Antibody Fv variants against a bacterial stress-response A/B barrel domain-containing protein

Target, the stress-response A/B barrel domain-containing protein (residues cited without a prefix): MFIHSVYFWLKPALSAQDHQTFLEGIASLTEIETVAHGYWGKPAATDRPIIEKGYSYGLVLVFKDQEAHDAYQVDPVHDLFRERCSPFWNRVTIFDTVQEA

Starting Fv (heavy chain H: and light chain L:, each numbered sequentially): VH: QVQLVQSGAEVKKPGASVKVSCKGSGYTSTKFFIHWVRQAPGQRLEWIGEIYVKRSLTKYNQKFKGRVTLTVDISASTAYMELSSLRSEDTAVYYCARSDGIPGGEYKIGIWGQGTLVTVSS VL: DVVMTQSPLSLPVTPGEPASISCRSSQSLLHFTGVTRLNWYLQKPGQSPQLLIYGASNRASGVPDRFSGSGSGTDFTLKISRVEAEDVGVYYCMQSIQSPYTFGQGTKVEIK

Folding the sequences together gives this model.
Amino acid sequence: MFIHSVYFWLKPALSAQDHQTFLEGIASLTEIETVAHGYWGKPAATDRPIIEKGYSYGLVLVFKDQEAHDAYQVDPVHDLFRERCSPFWNRVTIFDTVQEA
Amino acid sequence: QVQLVQSGAEVKKPGASVKVSCKGSGYTSTKFFIHWVRQAPGQRLEWIGEIYVKRSLTKYNQKFKGRVTLTVDISASTAYMELSSLRSEDTAVYYCARSDGIPGGEYKIGIWGQGTLVTVSS
Amino acid sequence: DVVMTQSPLSLPVTPGEPASISCRSSQSLLHFTGVTRLNWYLQKPGQSPQLLIYGASNRASGVPDRFSGSGSGTDFTLKISRVEAEDVGVYYCMQSIQSPYTFGQGTKVEIK
Repeated sequence: MFIHSVYFWLKPALSAQDHQTFLEGIASLTEIETVAHGYWGKPAATDRPIIEKGYSYGLVLVFKDQEAHDAYQVDPVHDLFRERCSPFWNRVTIFDTVQEA
Repeated sequence: QVQLVQSGAEVKKPGASVKVSCKGSGYTSTKFFIHWVRQAPGQRLEWIGEIYVKRSLTKYNQKFKGRVTLTVDISASTAYMELSSLRSEDTAVYYCARSDGIPGGEYKIGIWGQGTLVTVSS
Repeated sequence: DVVMTQSPLSLPVTPGEPASISCRSSQSLLHFTGVTRLNWYLQKPGQSPQLLIYGASNRASGVPDRFSGSGSGTDFTLKISRVEAEDVGVYYCMQSIQSPYTFGQGTKVEIK
């Protein structure tokens, strides 16, 4: 399994419209054909010092393998998301994890 | 096999609007795009915009900003393009075209409607 | 906007001979994933455009193997190894790397 975890720091002064556009964009990514499972949301209400809570939204996409992830990256829906929504964030952090045997 | 059938030719006066329909052969999946492209007489093809059918997410050529609206009616398997404030230079054949993602990530606009002639004359 | 420039704009050909069409973009068409966002279309007289080549070099389904595409970055070529009468029409290159998607001027191929 290939696990693609993405954390977005949104610009602090987004309009309600731009924020809604971003949420619709994230949802569309979870529907791309090669995504096995997709989850997204806000930071949880946890408060241990080691927990990163500075991001606005997290997105976790599970793929069967790296080939499925690569197909996701070139999907037209992914291109549309990047074009419409990339102006809305200051920072993105990505963790790609391959499941160990 | 998917086919796209467009509405018939239209004659309009300057300042009017036109709404062109593009009917597919049944939307079994909605995870695809409908693009709109026009061709004025003797001119190159010109991309107008696209709509992602499942979520009605639109992207427009800024040349047409404020004058074009793309919509879809999934239950009717039909996409629409409405162009307002028509001018004589909007006289063209208007095409709809479908694109899907393919393995390997290529972007492919492969299925085209037959075209709809819109004539704008005073 | 990405400017697409084709040459020649008119290409009279003798059946059975090769033909070559050039397309140049004002900026790279290479997607960050390594794919190239360049397509070729043929518009036969009185017809809708039809896809010939996608990704600079991949033939669409049903397209004869006498058609081939090549190139990378900003310079692209469509070749027809042996032109047939059914190949007449206007050929367009198109980029889909950046909105708005844009087409070349077209190359009219005709039998001389």

All structures and binding outcomes described here were computed, and none came from experiment.

1. The replacement H:T58S removed a methyl group from a CDR-H2 residue whose backbone was hydrogen-bonded to Arg84. It was predicted to improve binding over the starting design, and the variant became the reference, the design on which subsequent variants were built and against which they were judged. H:Ser58 kept the backbone bond. Nearby, H:Tyr52 gained contact with Ser28 and H:Leu57 with Glu24, while H:Arg55 ceased packing against Ala27 and Glu31; L:His31 also lost its hydrogen bond to Asp79. The benefit may have come from a resettling of CDR-H2.

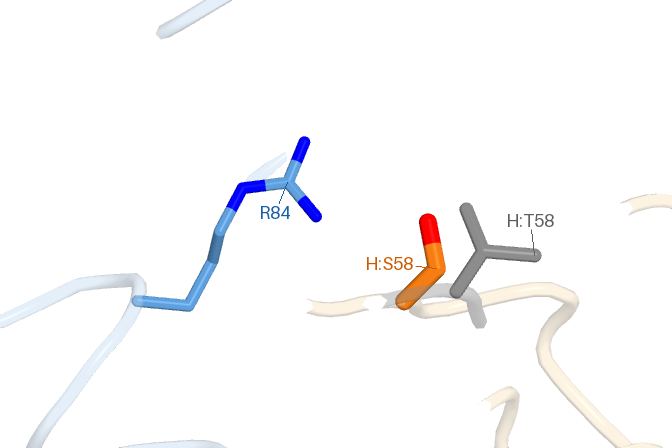
H:T58S beside Arg84, with the old side chain in gray, the new one in orange and target residues in blue. In every panel, a dashed line is a polar contact in that particular model; the text counts only contacts that most of the models share.

2. In H:R55K/L:R37Y, two arginines were replaced. H:Arg55 of CDR-H2 had lain against Glu24 and Ser28 and formed salt bridges with Glu24 and Glu31; L:Arg37 of CDR-L1 had paired with Asp79 and hydrogen-bonded to the Val74 backbone. Predicted affinity decreased sharply, and no reliable binding mode was obtained. Lysine offers fewer hydrogen-bond donors than arginine and tyrosine lacks its charge, so either replacement could have been responsible.

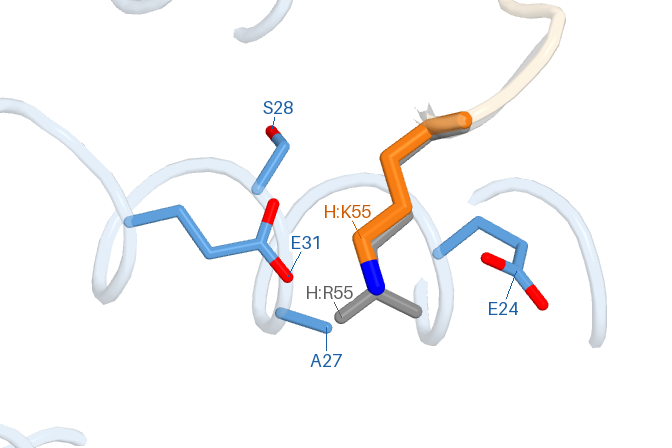
H:R55K superposed on the reference pose, with Glu24, Ala27, Ser28 and Glu31.

3. The variant H:L57V/L:R37H shortened the CDR-H2 leucine that contacted Glu24 and Leu80, and substituted histidine for the arginine bridging to Asp79. It was strongly disfavored by the calculation. The Fv could not be placed with confidence. Valine may have fallen short of Leu80, and a shorter, largely uncharged histidine would be a poor partner for Asp79, but the two effects were not separated.

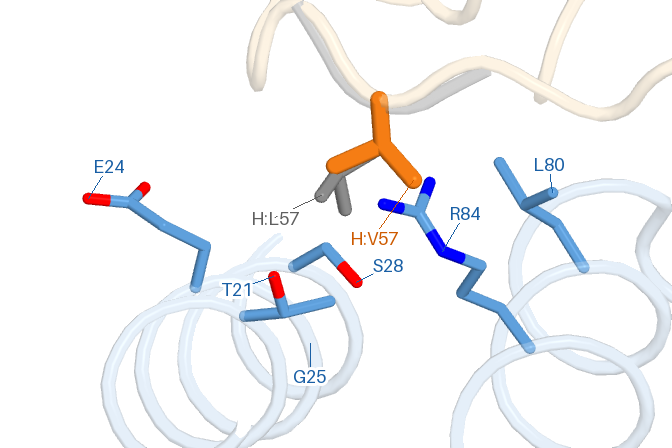
H:L57V overlaid on the reference pose, near Glu24, Ser28, Leu80 and Arg84.

4. L:H31T put a small, β-branched threonine in place of the CDR-L1 histidine that rested against Val74. The variant was expected to be a much weaker binder than the reference. Its orientation on the target was too uncertain for new contacts to be assigned, and the histidine's packing against Val74 did not by itself explain so large an effect.

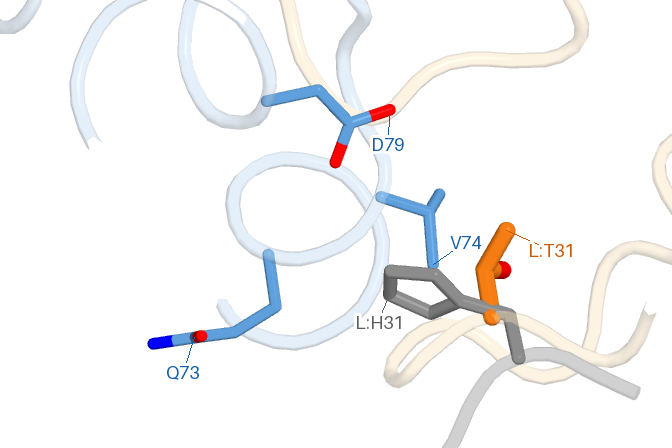
L:H31T superposed on the reference pose, with Gln73, Val74 and Asp79.

5. H:K59S/H:G105W altered both CDR-H2 and CDR-H3. H:Lys59 had run alongside Leu80 and Glu83, forming a salt bridge with the latter, whereas H:Gly105 had only grazed Val74. The pair was predicted to be highly deleterious and gave no dependable complex. Serine has neither the aliphatic length nor the charge of lysine, and tryptophan may have crowded Val74 or distorted the loop; either could account for the result.

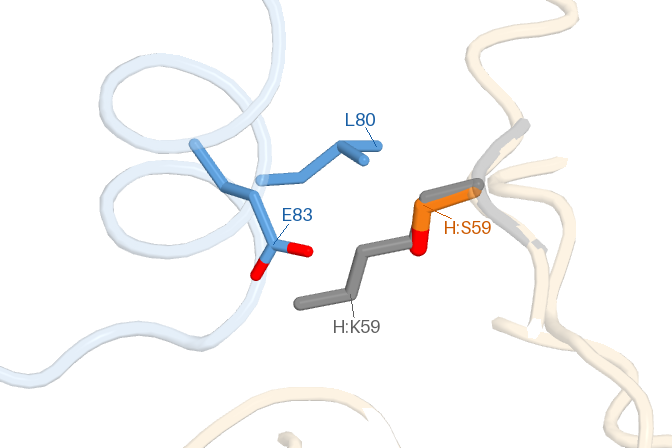
H:K59S overlaid on the reference pose, beside Leu80 and Glu83.

6. In H:F33V/H:E50L, aliphatic residues replaced the CDR-H1 phenylalanine covering Pro76, Val77 and Leu80 and a CDR-H2 glutamate in marginal contact with Leu80. Binding was predicted to be severely impaired, and the interface was left undefined. Valine probably covered less of this nonpolar patch than the phenyl ring had, although removal of the H:Glu50 charge may also have contributed.

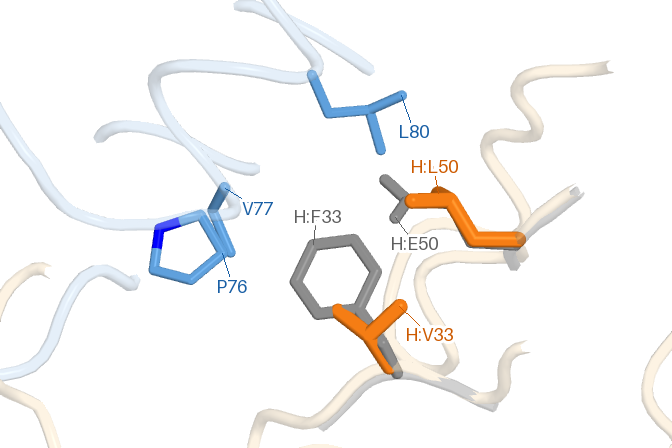
H:F33V/H:E50L superposed on the reference pose, with Pro76, Val77 and Leu80.

7. H:E50A/H:Y52F truncated the same glutamate near Leu80 and removed the hydroxyl from H:Tyr52, the CDR-H2 residue packed against Ser28 and Val77. A large decrease in predicted affinity followed, with no trustworthy binding geometry. Retaining the aromatic ring was thus insufficient in this combination. The loss of a polar group may have mattered, but whether it was the hydroxyl or the carboxylate remained open.

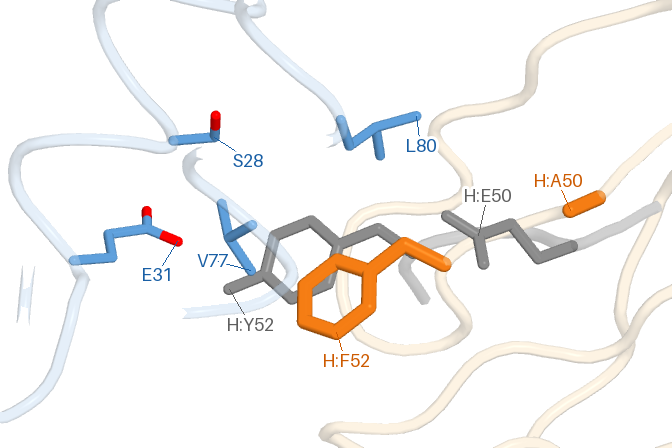
H:E50A/H:Y52F with Ser28, Glu31, Val77 and Leu80.

8. The single replacement H:R55Y introduced a neutral aromatic residue where arginine had bridged Glu24 and Glu31. The calculation strongly disfavored it and did not settle on a credible complex. Because these glutamates lay about two turns apart on one helical face, a long cationic side chain was probably well suited to reach both, a role that tyrosine could not fill.

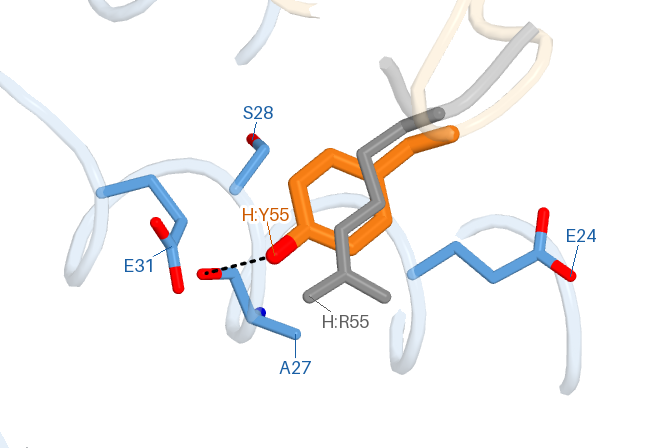
H:R55Y with Glu24, Ala27, Ser28 and Glu31.

9. H:R55Y/H:G105Y placed tyrosines at both the arginine facing Glu24 and Glu31 and the CDR-H3 glycine at the edge of Val74. This variant was expected to bind far more weakly, and its contacts could not be determined. The ring added to CDR-H3 evidently did not compensate for the missing arginine. Its own effect was unclear, since H:R55Y alone had already carried a large predicted cost.

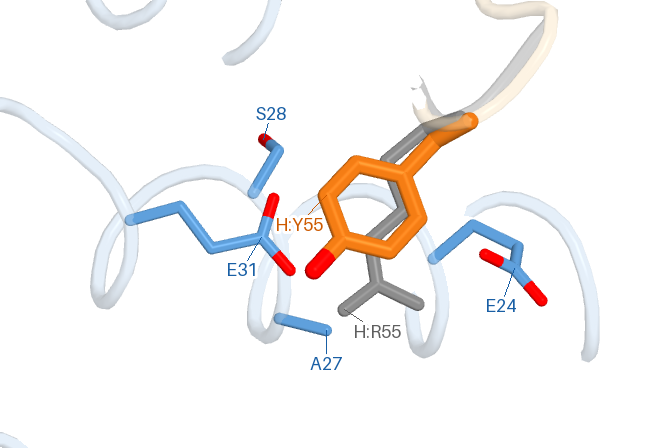
H:R55Y overlaid on the reference pose, facing Glu24, Ala27, Ser28 and Glu31.

10. In H:Y52R/L:T33N, arginine replaced the tyrosine contacting Ser28 and Val77, and asparagine replaced the CDR-L1 threonine contacting Gln73 and Val74. The combination was predicted to impair binding greatly, and no convincing arrangement of the complex emerged. Both replacements brought more polar groups next to a target valine, which may have weakened nonpolar packing, but neither was examined alone.

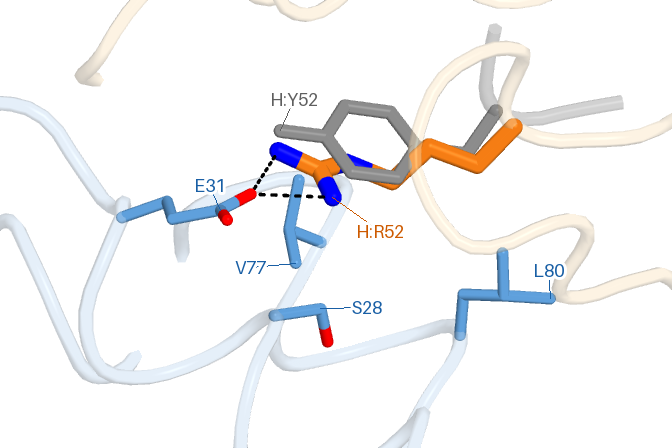
H:Y52R with Ser28, Glu31, Val77 and Leu80.

11. H:Y52G removed the entire side chain that had spanned Ser28 and Val77. Predicted affinity fell steeply, and the position of the Fv became uncertain. Glycine probably left a gap where the ring had touched two helical segments of the target, and it may also have made CDR-H2 more flexible.

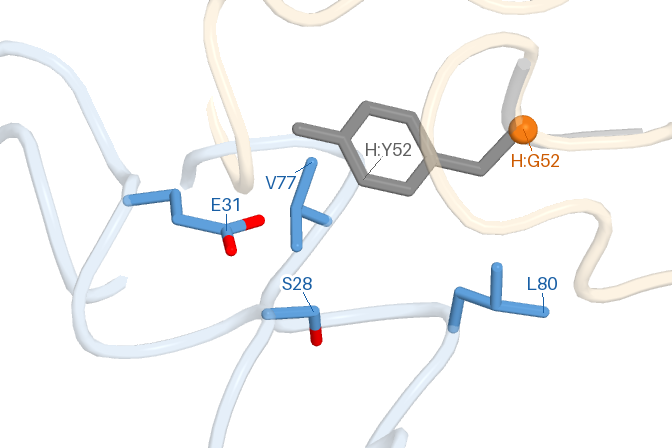
H:Y52G superposed on the reference pose, with Ser28, Glu31, Val77 and Leu80.

12. H:F33Y added a hydroxyl to the ring seated on Pro76, Val77 and Leu80. The replacement was predicted to be strongly deleterious, with no interpretable interface. The hydroxyl may have lacked room or a hydrogen-bonding partner in these nonpolar surroundings. Together with the less direct evidence of variant 6, this suggested a site closely matched to phenylalanine.

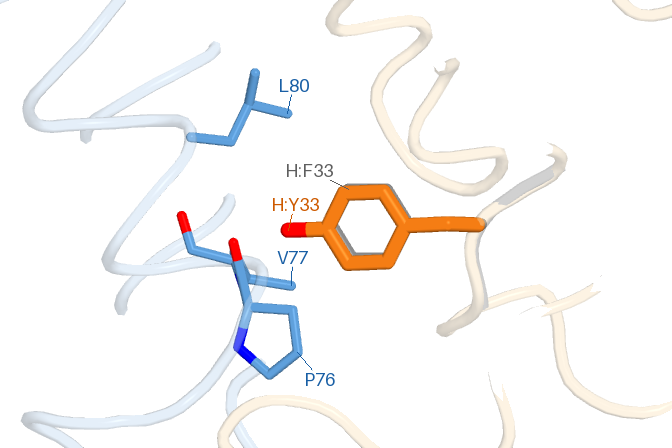
H:F33Y overlaid on the reference pose, against Pro76, Val77 and Leu80.

13. With H:R55G, the side chain engaging Glu24, Ser28 and Glu31 was eliminated. The calculation indicated a much weaker binder and yielded no reliable placement. Since glycine and tyrosine were both disfavored here, loss of the arginine's charge and reach was a likelier common cause than steric crowding.

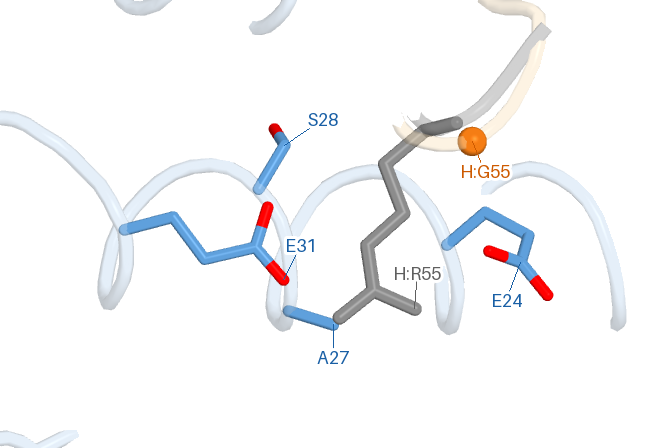
H:R55G superposed on the reference pose, with Glu24, Ala27, Ser28 and Glu31.

14. H:R55Y/H:L57F introduced two aromatic rings into CDR-H2, replacing the arginine paired with Glu24 and Glu31 and the leucine touching Glu24 and Leu80. Predicted binding was markedly impaired, and the bound geometry was unresolved. The extra aromatic surface apparently could not substitute for the salt bridges, although this pair did not reveal the separate effect of H:L57F.

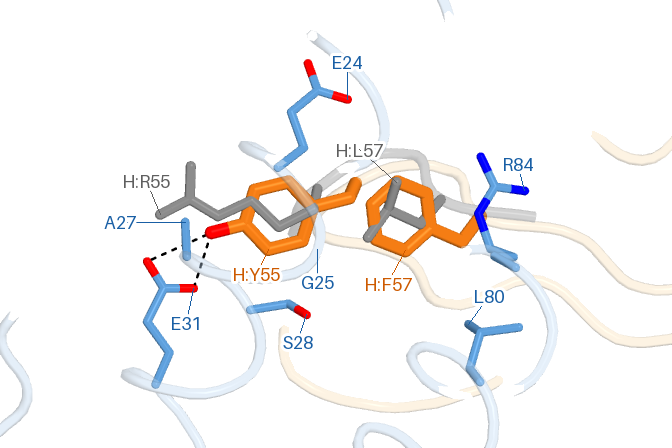
H:R55Y/H:L57F near Glu24, Ser28, Glu31, Leu80 and Arg84.

15. H:Y52M exchanged the ring lying against Ser28 and Val77 for a flexible, nonpolar chain. It was heavily disfavored by the calculation, and no new contacts could be assigned. Hydrophobicity alone therefore appeared inadequate. The results with phenylalanine, arginine, glycine and methionine were all compatible with a need for both the ring and the hydroxyl of tyrosine, though the first two had been accompanied by other replacements.

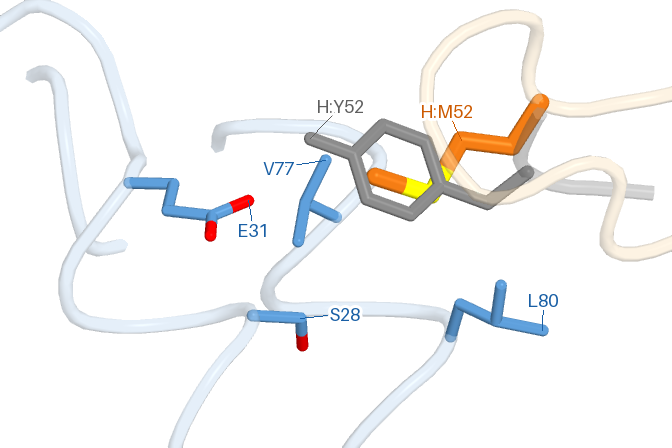
H:Y52M with Ser28, Glu31, Val77 and Leu80.

16. H:L57F, on its own, enlarged the side chain in contact with Glu24 and Leu80. Predicted affinity decreased substantially, and the model of the complex was unreliable. A rigid phenyl ring may have been too bulky for the space between the target helices. As the valine-containing variant 3 was also disfavored, shape seemed to matter here beyond nonpolar character.

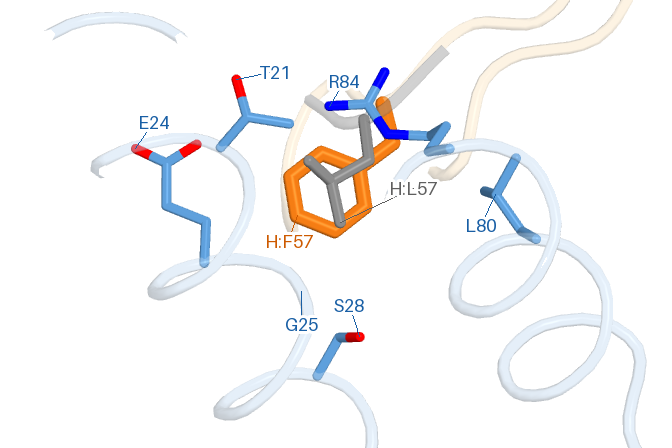
H:L57F among Thr21, Glu24, Gly25, Ser28, Leu80 and Arg84.

17. H:G104S/H:Y107F changed two CDR-H3 residues, a glycine that lightly brushed Ala71 and Val74 and a tyrosine that rested on Pro76. The pair was predicted to be beneficial and joined H:T58S in the new reference. H:Ser104 made only a glancing contact with Val74, and H:Phe107 remained against Pro76. These nearly unchanged contacts did not explain the gain. Serine may have restrained the loop, or phenylalanine may have better suited the nonpolar proline, but neither could be credited individually.

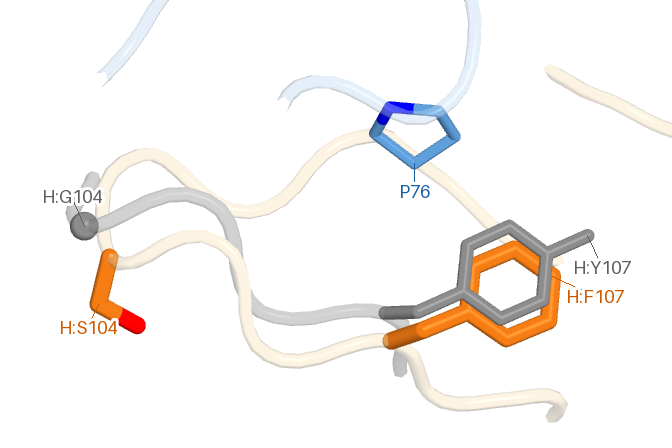
H:G104S/H:Y107F with Pro76.

18. L:H31T was introduced into the updated reference, in which L:His31 still lay against Val74. Predicted affinity increased greatly, and the replacement was retained. L:Thr31 preserved the Val74 contact, and the adjacent L:Phe32 gained packing against Asp70 and Val74. Across the interface, H:Tyr52 formed a hydrogen bond to Glu31, while H:Lys31 lost its bond to that residue's backbone. The smaller threonine may have let CDR-L1 settle closer to the target. The same replacement had been strongly disfavored in variant 4, however, so any such advantage apparently depended on H:G104S/H:Y107F; variability in the calculation may also have contributed to the reversal.

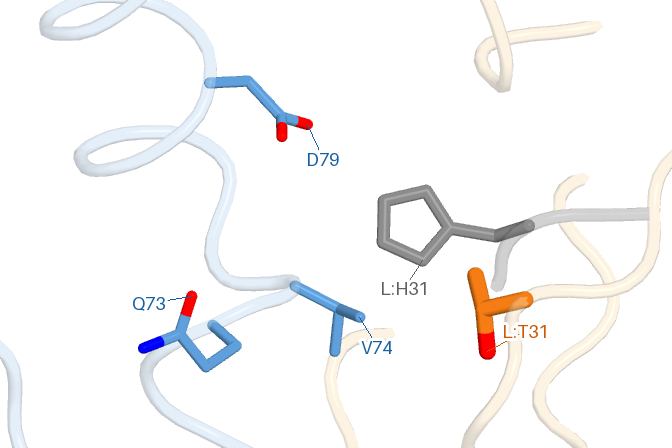
L:H31T with Gln73, Val74 and Asp79.

The highest-ranked design was variant 18, carrying H:T58S/H:G104S/H:Y107F/L:H31T. Its interface was modelled with confidence, and it was expected to be a much stronger binder than the starting Fv.

Sequence of this design: VH: QVQLVQSGAEVKKPGASVKVSCKGSGYTSTKFFIHWVRQAPGQRLEWIGEIYVKRSLSKYNQKFKGRVTLTVDISASTAYMELSSLRSEDTAVYYCARSDGIPSGEFKIGIWGQGTLVTVSS VL: DVVMTQSPLSLPVTPGEPASISCRSSQSLLTFTGVTRLNWYLQKPGQSPQLLIYGASNRASGVPDRFSGSGSGTDFTLKISRVEAEDVGVYYCMQSIQSPYTFGQGTKVEIK

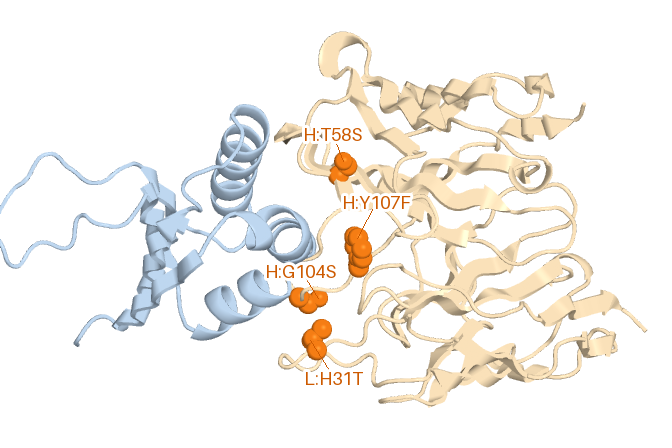
The whole final complex, with the target in pale blue, the Fv in pale orange and side chains differing from the start as orange spheres.

Overall, the predictions favored a binder that covered the nonpolar helical surface of Val74, Pro76, Val77 and Leu80 with closely fitting side chains. These were an unsubstituted phenyl ring at H:Phe33, a medium-sized aliphatic residue at H:Leu57, an aromatic ring over Pro76 at H:Phe107, and a phenol at H:Tyr52 that could both pack against Val77 and hydrogen-bond to Glu31. Long cationic side chains met the surrounding acidic residues: H:Arg55 paired with Glu24 and Glu31, H:Lys54 with Glu31, H:Lys59 with Glu83, and L:Arg37 with Asp79. Among these, support was strongest for H:Arg55, the only one replaced in isolation.

The calculations disfavored variants that removed the tested salt bridges, added a hydroxyl to H:Phe33, replaced H:Tyr52 or resized H:Leu57, and large aromatics in place of H:Gly105 offered no rescue. They favored modest changes around the central contacts: serine at H:Ser58, the pairing of H:Ser104 with H:Phe107, and a compact L:Thr31 beside Val74, the last only when that CDR-H3 pair was present.